Reading the interface between a minibinder and SsgA

The binder covers a surface of the sporulation and cell division protein SsgA made up of an exposed strand, nearby loops bearing acidic residues, and a C-terminal helix with leucine and tryptophan side chains. Every structure here is a prediction, and every verdict on binding is computed from those structures rather than measured.

The target sequence is: MIEYNTTCNVNGTNILCDLKYDKANPAEVSFTFHVNENSPEWVFSRDLLGEVMSSRGKAGQGDVLLYDHGDAVSLLLRSPEGKGLAIFQREVIKEFVDEMYNEVPKHDDVLPLDDDSLQEWLEGLV

The starting binder, 87 residues long, is: PSEEQKKRIHENMKQIVKLLSFRAYYKYGAEPPSIYPDQKTIVVELGGIRSTVNSVDTLYNYVLMLHKMFPNDKIIAYVLKRVGEVR

Predicted starting complex, target first:
């Protein structure tokens, strides 16, 4: 598992954010924002990070939007409670993305179908 | 149910939502999903539709929506059946 613990600026306030990638879930990343007692975890496609770090310099269409500003990467998050704008150092995002694709190359991020895990999760709903 | 059981149920629902949402993206070219889980609810956006999953009933409704979008997918159909048996 790849885990970065970094500081980002959220609406003018510096907060700690954990960036996580686990090859067991090869298509997703999670960003956890440590804001007081609540630490919301956002899960989204790793391809959004790949796209923002590419020559396109932007990614997303909905609740997760990313933009590369050259020295920073901004992440706009929309939730039922409102919007949040998180600003990260570009170098940190670039290093995380490079490690992520080094661990699981772009064409190898197909989700495995694991019947035992699926059955276990369904049985846990009772 | 105990607080430990509630947490386990929430985590299991979260894993099911993640599996099926990313399956829709990968297999059928749906727009990339985003999921904003907290300790009690799962908010997922897929294809411009925002859904809230906080119970087995709302999980069933989400899986039913996916089944209507991708009626020939056998994994989604299987999950719909199994969640329906638990409701």
């Amino acid at each position: 598992m790849i885990e970065y613990n970094t500081t980002c600026n959220v609406n003018g306030t510096n907060i700690l954010c954990d960036l996580k990638y686990d090859k067991a879930n090869p298509a997703e990343v999670s960003f956890t924002f440590h804001v007081n007692e609540n630490s919301p975890e956002w899960v989204f496609s790793r391809d959004l990070l790949g796209e923002v770090m590419s020559s396109r310099g932007k990614a997303g269409q909905g609740d997760v939007l990313l933009y590369d500003h050259g020295d920073a990467v901004s992440l706009l998050l929309r939730s039922p409670e409102g919007k949040g704008l998180a600003i990260f150092q570009r170098e940190v995002i670039k290093e995380f993305v490079d490690e992520m694709y080094n661990e699981v190359p772009k064409h190898d991020d197909v989700l495995p179908l694991d019947d035992d895990s699926l059955q276990e999760w369904l049985e846990g709903l009772v | 149910p105990s607080e430990e059981q509630k947490k386990r149920i929430h985590e299991n629902m979260k894993q099911i939502v993640k599996l099926l949402s990313f399956r829709a993206y990968y297999k059928y070219g749906a727009e990339p999903p985003s999921i904003y889980p907290d300790q009690k609810t799962i908010v997922v956006e897929l294809g411009g539709i925002r859904s809230t999953v906080n119970s087995v009933d709302t999980l069933y409704n989400y899986v039913l929506m996916l089944h209507k979008m991708f009626p020939n997918d056998k994994i989604i159909a299987y999950v719909l059946k199994r969640v329906g048996e638990v409701r």

Each candidate is made from the reference, the best design so far, and compared with it. Target residues are identified as such, and all others belong to the binder.

Q: F22, in the binder's first helix, rests against target A27, E28, F44, S45 and L111. Is F22->R an upgrade over the reference for predicted binding?

A: No, it's a sideways move, and the start remains the reference. Of those partners, arginine keeps only target A27, and K14 loses its salt bridge to target E41. The contacts do not explain why this costs so little.

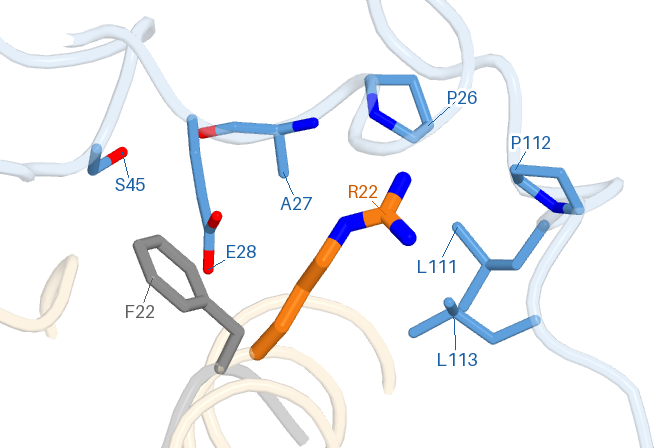
F22->R near target A27, E28, S45 and L111, with the old side chain gray, the new one orange and target residues blue. The close-ups each come from a single predicted structure, whose polar contacts are dashed; the text goes by what most predictions agree on, which may be fewer bonds.

Q: I35, in the first strand, makes a backbone hydrogen bond with target V43. Does the I35->K variant lose affinity for the target?

A: Yes, much of the predicted affinity is lost, and the edit is dropped. The variant cannot be placed reliably on the target. Lysine has the same backbone groups, so the branched, nonpolar isoleucine side chain probably helps hold the strand in position to pair.

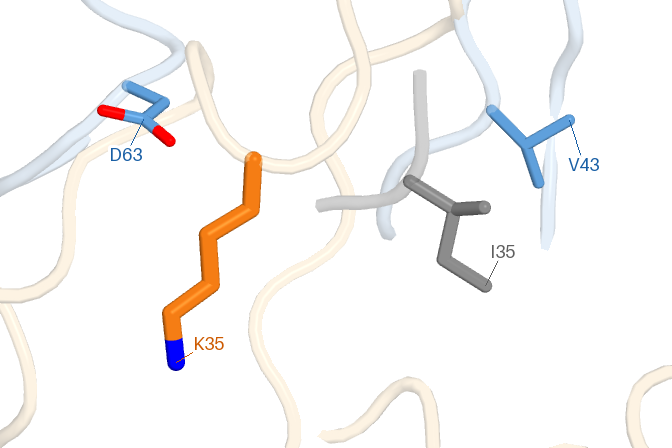
I35->K, laid onto the earlier design's pose, beside target V43 and D63.

Q: L59, in the second helix, touches target L125. May I ask whether L59->A is bad news for binding?

A: Yes, it's predicted to be bad news, so leucine stays. No dependable bound arrangement emerges. Alanine is probably too short to reach the target leucine, and it may also leave a gap in the binder's own packing.

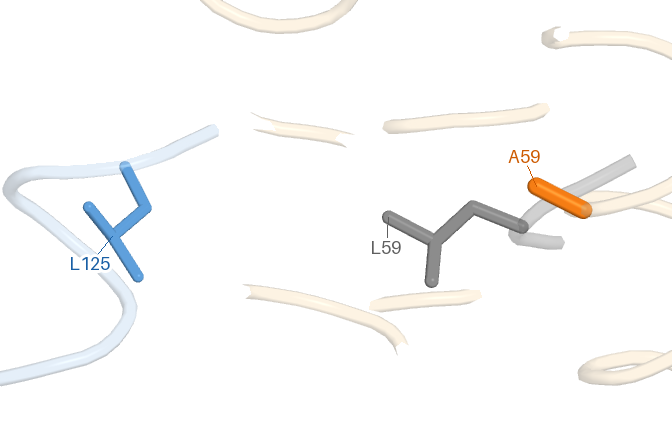
L59->A beside target L125.

Q: Q39 sits in a loop, with no lasting contact to the target. Is Q39->P an upgrade for binding?

A: Yes, it's a predicted upgrade and becomes the reference. Proline meets target N38, and R8 reaches target G124, L125 and V126, although N12 and I16 give up some packing on the target helix. Proline restricts the backbone, which may steady the loop following the first strand.

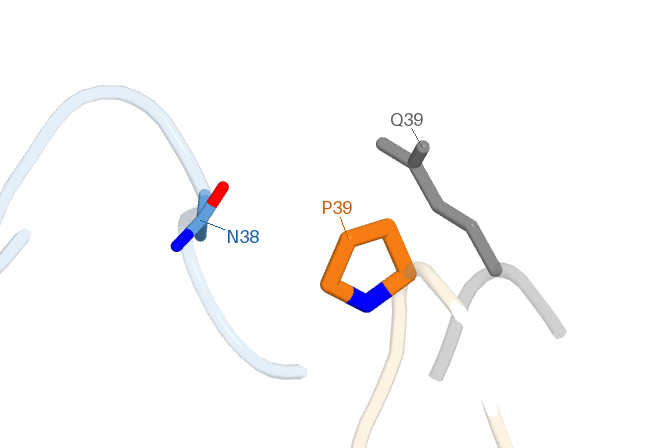
Q39->P beside target N38.

Q: R82, in the third helix, lies against target V126 and hydrogen-bonds to its backbone. Does the R82->E variant lose affinity?

A: No, modelled affinity is preserved, and the reference stands. Glutamate loses the hydrogen bond but still touches target V126, while Q15 and I16 pick up target L125. A positive charge seems unnecessary here.

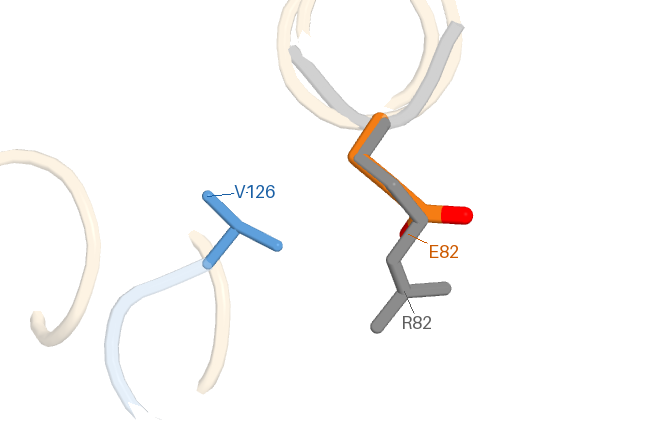
R82->E beside target V126.

Q: R50, in the third strand, forms a salt bridge with target D63 and touches target P80. Y78, in the third helix, meets target Q119, E123 and V126. Would you mind telling me whether R50->I + Y78->S is bad news for binding?

A: Yes, the prediction is very bad news, and neither edit is kept. The binder has no convincing placement. Losing a charge pair, losing a large aromatic surface, or both could be responsible, and this candidate cannot separate them.

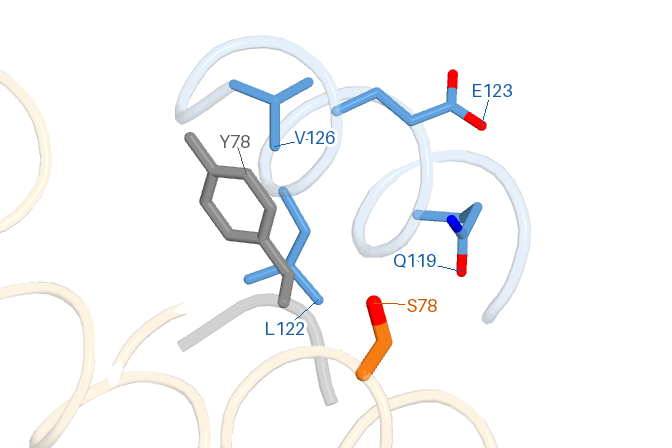
Y78->S among target Q119, L122, E123 and V126.

Q: P32, in the loop before the first strand, leans on target L48. Is P32->M an upgrade over the reference?

A: No, it's a downgrade in computed binding, so proline stays. Methionine touches target S45 as well as L48, but R50 leaves target P80 and sits near the like charge of target R78. Proline's stiffness may be worth more than the added reach.

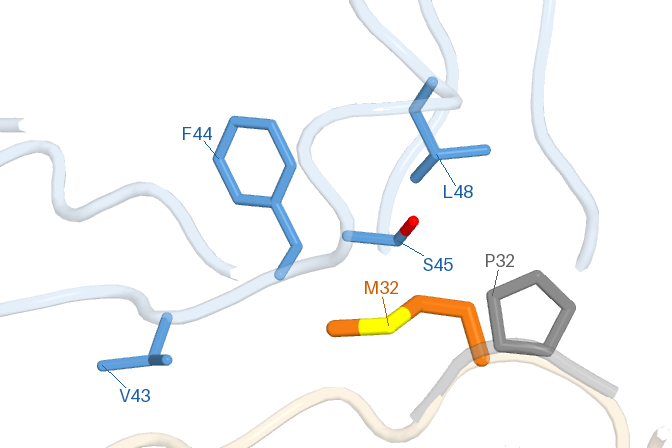
P32->M near target S45 and L48.

Q: P37, in the first strand, only grazes target P40 and E41. Does the P37->V variant lose affinity?

A: No, it gains a great deal of predicted affinity and becomes the reference. Valine forms a backbone hydrogen bond with target E41, and Y36 settles against target P40. Proline lacks the amide hydrogen used in strand pairing. Valine supplies it and favors an extended backbone, which probably lengthens the pairing with the target strand.

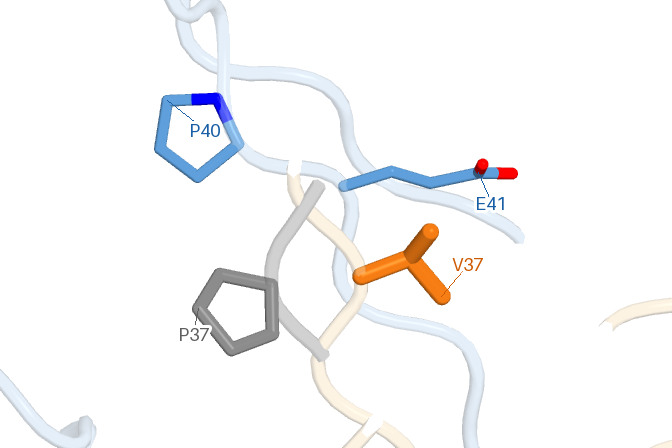
P37->V beside target P40 and E41.

Q: In the first helix, L19 contacts target W121 and L122, and R23 forms a salt bridge with target D115. May I ask whether L19->Y + R23->E is bad news for binding?

A: No, it's predicted to be neither good nor bad, and the pair is set aside. Tyrosine lies against target L118 and W121, while glutamate loses the salt bridge and just brushes target L111. That bridge may be dispensable, or the edits may offset each other.

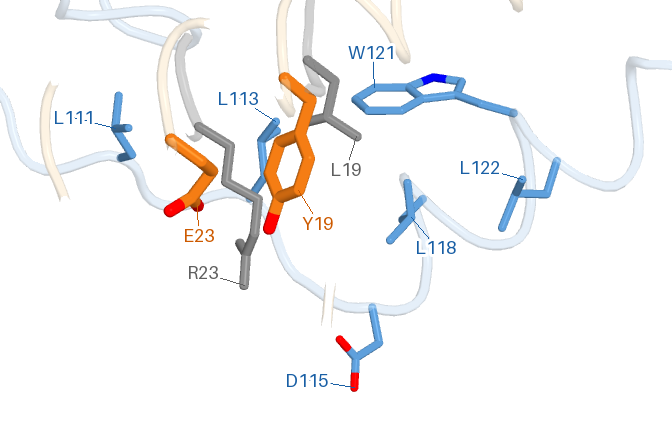
L19->Y + R23->E near target L111, D115, L118, W121 and L122.

Q: S34, in the first strand, sits against target V64. Is S34->K an upgrade for binding?

A: No, it's computed to be a sideways move, and serine stays. Lysine keeps that contact and hydrogen-bonds to the backbone of target Q61, while Y26 gains target A27 and D109. The cost of ordering a long, flexible side chain may cancel these gains.

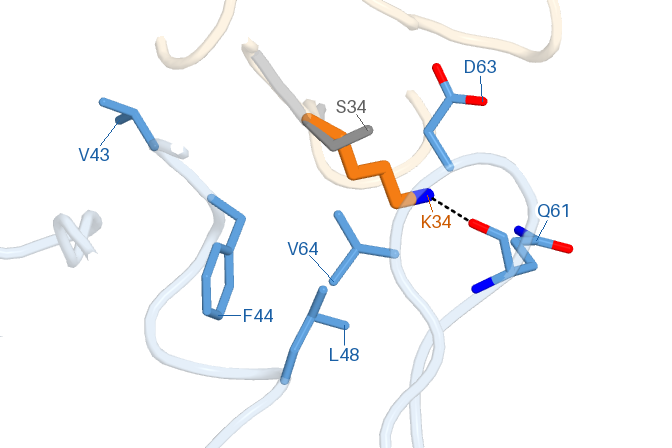
S34->K near target Q61, D63 and V64.

Q: Y26, in the first helix, rests on target L111. Does the Y26->L variant lose affinity?

A: No, affinity is expected to hold, and the reference is unchanged. Leucine touches target A27 and L111, suggesting that this patch does not require an aromatic ring.

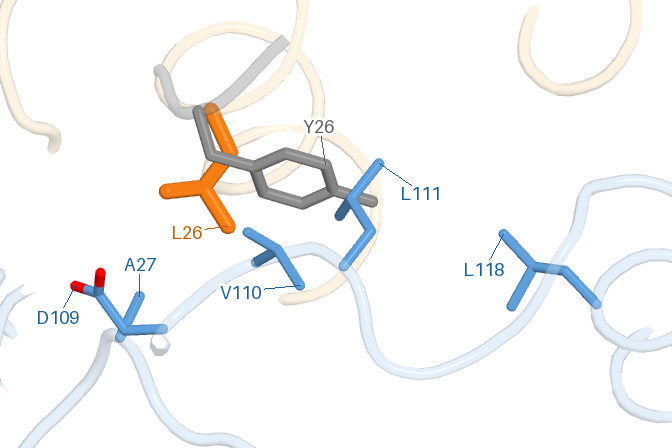
Y26->L near target A27, D109 and L111.

Q: V83, in the third helix, has no regular partner on the target. Could you tell me whether V83->E is bad news for binding?

A: No, the prediction is neither good nor bad, so valine stays. Glutamate finds no regular partner either, which is probably why the new charge matters so little.

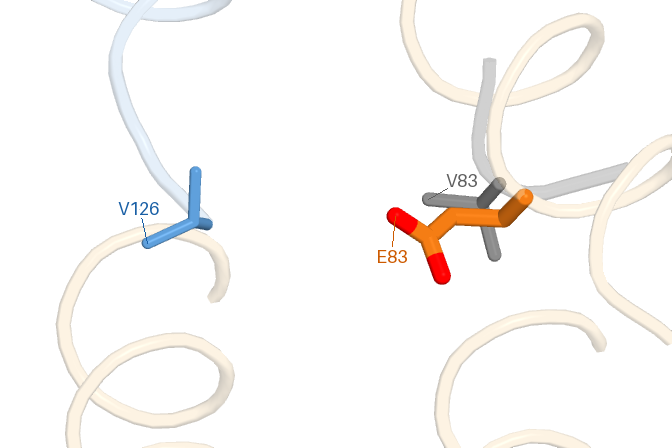
V83->E shown with target V126.

Q: R23 pairs with target D115. E45, in the second strand, lies on target G62 and D63, bonding to that aspartate's backbone despite their like charges. Is R23->Y + E45->W an upgrade?

A: No, it's a sideways move for modelled binding, and neither edit is carried forward. Tyrosine gives up the salt bridge and skims target L111. Tryptophan spreads over target Q61, G62 and D63, removing both the repulsion and the hydrogen bond. Gains and losses may roughly balance.

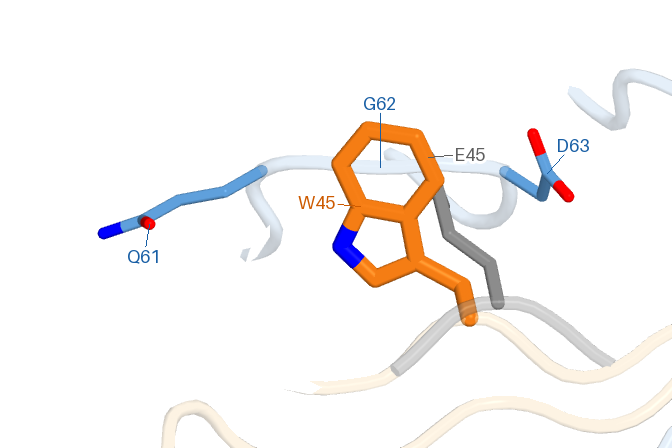
E45->W beside target Q61, G62 and D63.

Q: The small side chain of S34 touches target V64. Does the S34->Q variant lose affinity?

A: Yes, predicted affinity is lost, and the edit is dropped. Glutamine hydrogen-bonds to the backbone of target Q61, D63 and V64, yet packing on target W121, N38 and D63 is lost elsewhere. Since lysine is tolerated here, length alone is an unlikely cause. Satisfying the new bonds may shift the binder.

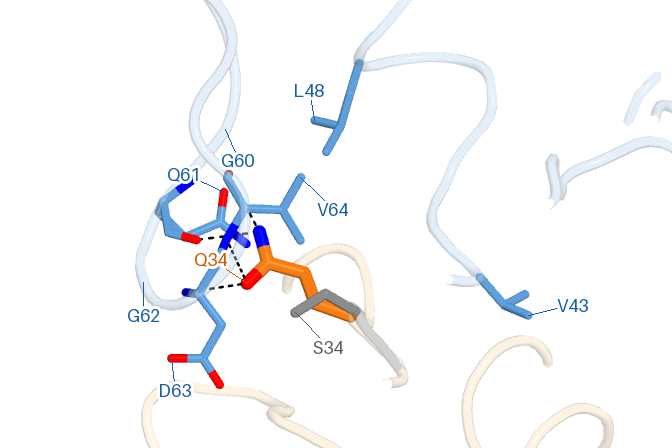
S34->Q near target Q61, D63 and V64.

Q: V37 pairs its backbone with that of target E41. I would like to ask, if you don't mind, whether V37->K is bad news for binding.

A: Yes, it's very bad news in the prediction, and valine stays. Lysine retains the backbone bond but forms no salt bridge with target E41, and Q15 loses target W121. The bond alone therefore seems insufficient, and valine's compact, strand-favoring shape probably matters too.

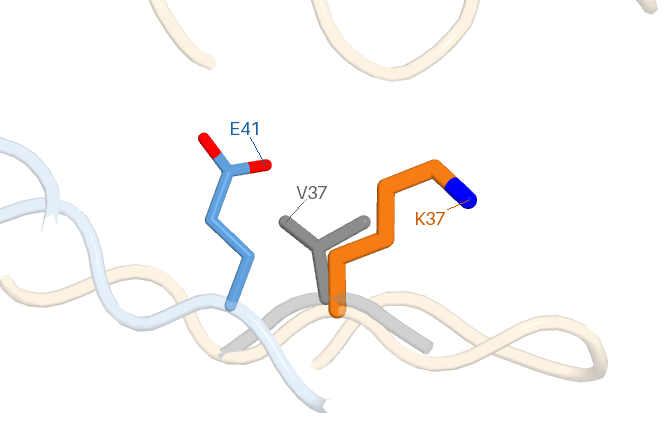
V37->K beside target E41.

Q: At the same strand position, where valine bonds to the backbone of target E41, is V37->E an upgrade?

A: No, it's a predicted downgrade and is not kept. The backbone bond survives, but glutamate sits near the like charge of target E41, and F22 loses target V43. Repulsion may contribute, but positive lysine also fares badly, so the loss of valine is the likelier common cause.

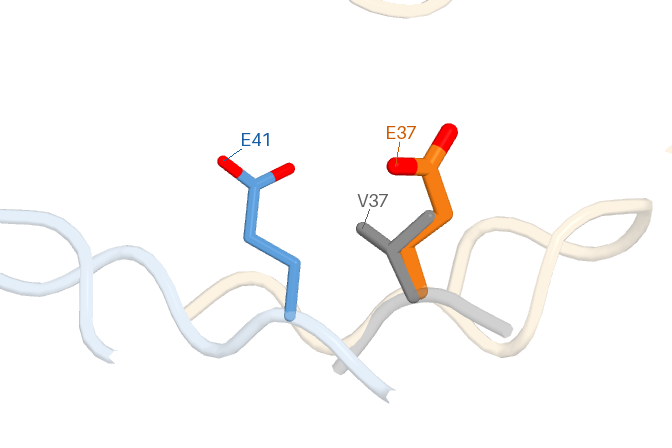
V37->E beside target E41.

Q: In the first helix, Q15 touches target W121 and Y26 touches target L111. Does the Q15->N + Y26->K variant lose affinity?

A: No, it gains computed affinity and becomes the reference. Asparagine stays on target W121, while lysine lies along target A27 and L111 and forms a salt bridge with target D109. A hydrocarbon stem with a positive tip plausibly suits this mixed patch, though neither edit is tested alone and the credit cannot be assigned.

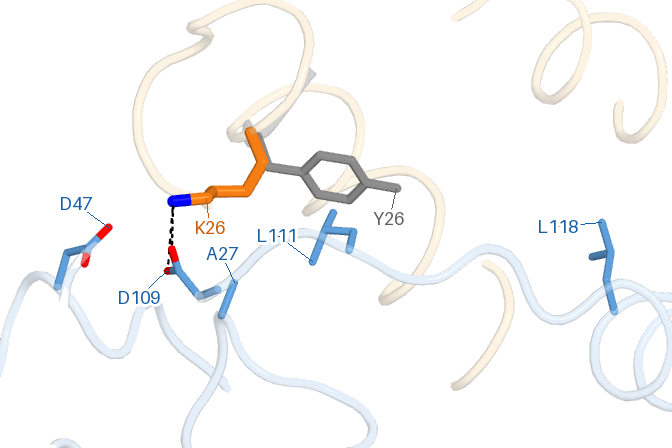
Y26->K near target A27, D109 and L111.

Q: E45 lies on target G62 and D63, close to the latter's negative charge. R50 forms a salt bridge with that aspartate but sits near target R78. May I ask whether E45->Q + R50->N is bad news for binding?

A: No, it's modelled as neither good nor bad, and the reference stands. Both amides hydrogen-bond to target D63. The salt bridge disappears along with the like-charge pairings, which may be an even trade.

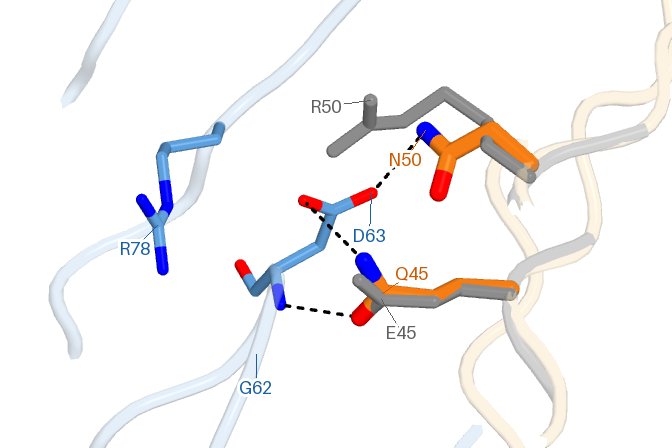
E45->Q + R50->N near target G62, D63 and R78.

The best design overall carries Q15->N + Y26->K + P37->V + Q39->P, and its predicted binding ranks far above that of the start.

Its sequence is: PSEEQKKRIHENMKNIVKLLSFRAYKKYGAEPPSIYVDPKTIVVELGGIRSTVNSVDTLYNYVLMLHKMFPNDKIIAYVLKRVGEVR

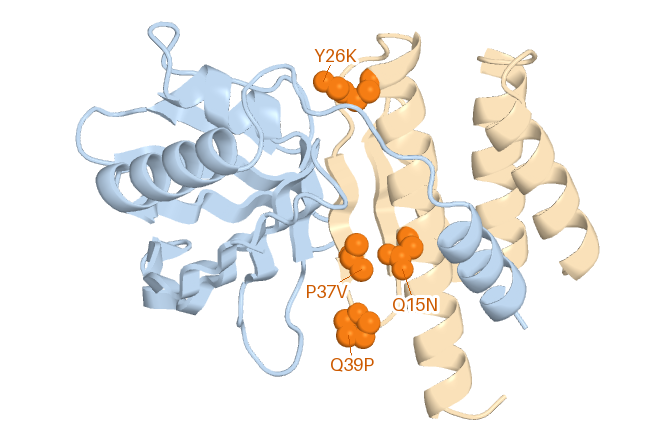
The whole final complex, with the target pale blue, the binder pale orange and side chains that differ from the start as orange spheres.

The predictions favor, above all, a binder strand that pairs with target E41 and V43, with branched, nonpolar residues at binder positions 35 and 37. They favor prolines at 32 and 39 in the flanking loops, and serine is enough at 34.

Against the target helix, the favored design places I16, L19, L59, Y78 and V79 on the nonpolar surface formed by target L118, W121, L122 and L125. Lysine at 26, reaching target D109, is favored in company with asparagine at 15. Near target D63, positions 45 and 50 can be either a glutamate and arginine or a pair of neutral amides. Positions 22, 82 and 83 accept the charged replacements tried.

The predictions argue against lysine at 35, proline or either tested charge at 37, methionine at 32, glutamine at 34, alanine at 59, and isoleucine at 50 combined with serine at 78. Extra contacts alone are a poor guide on this target, where the favored binder combines a well-paired strand with nonpolar cover for the target helix.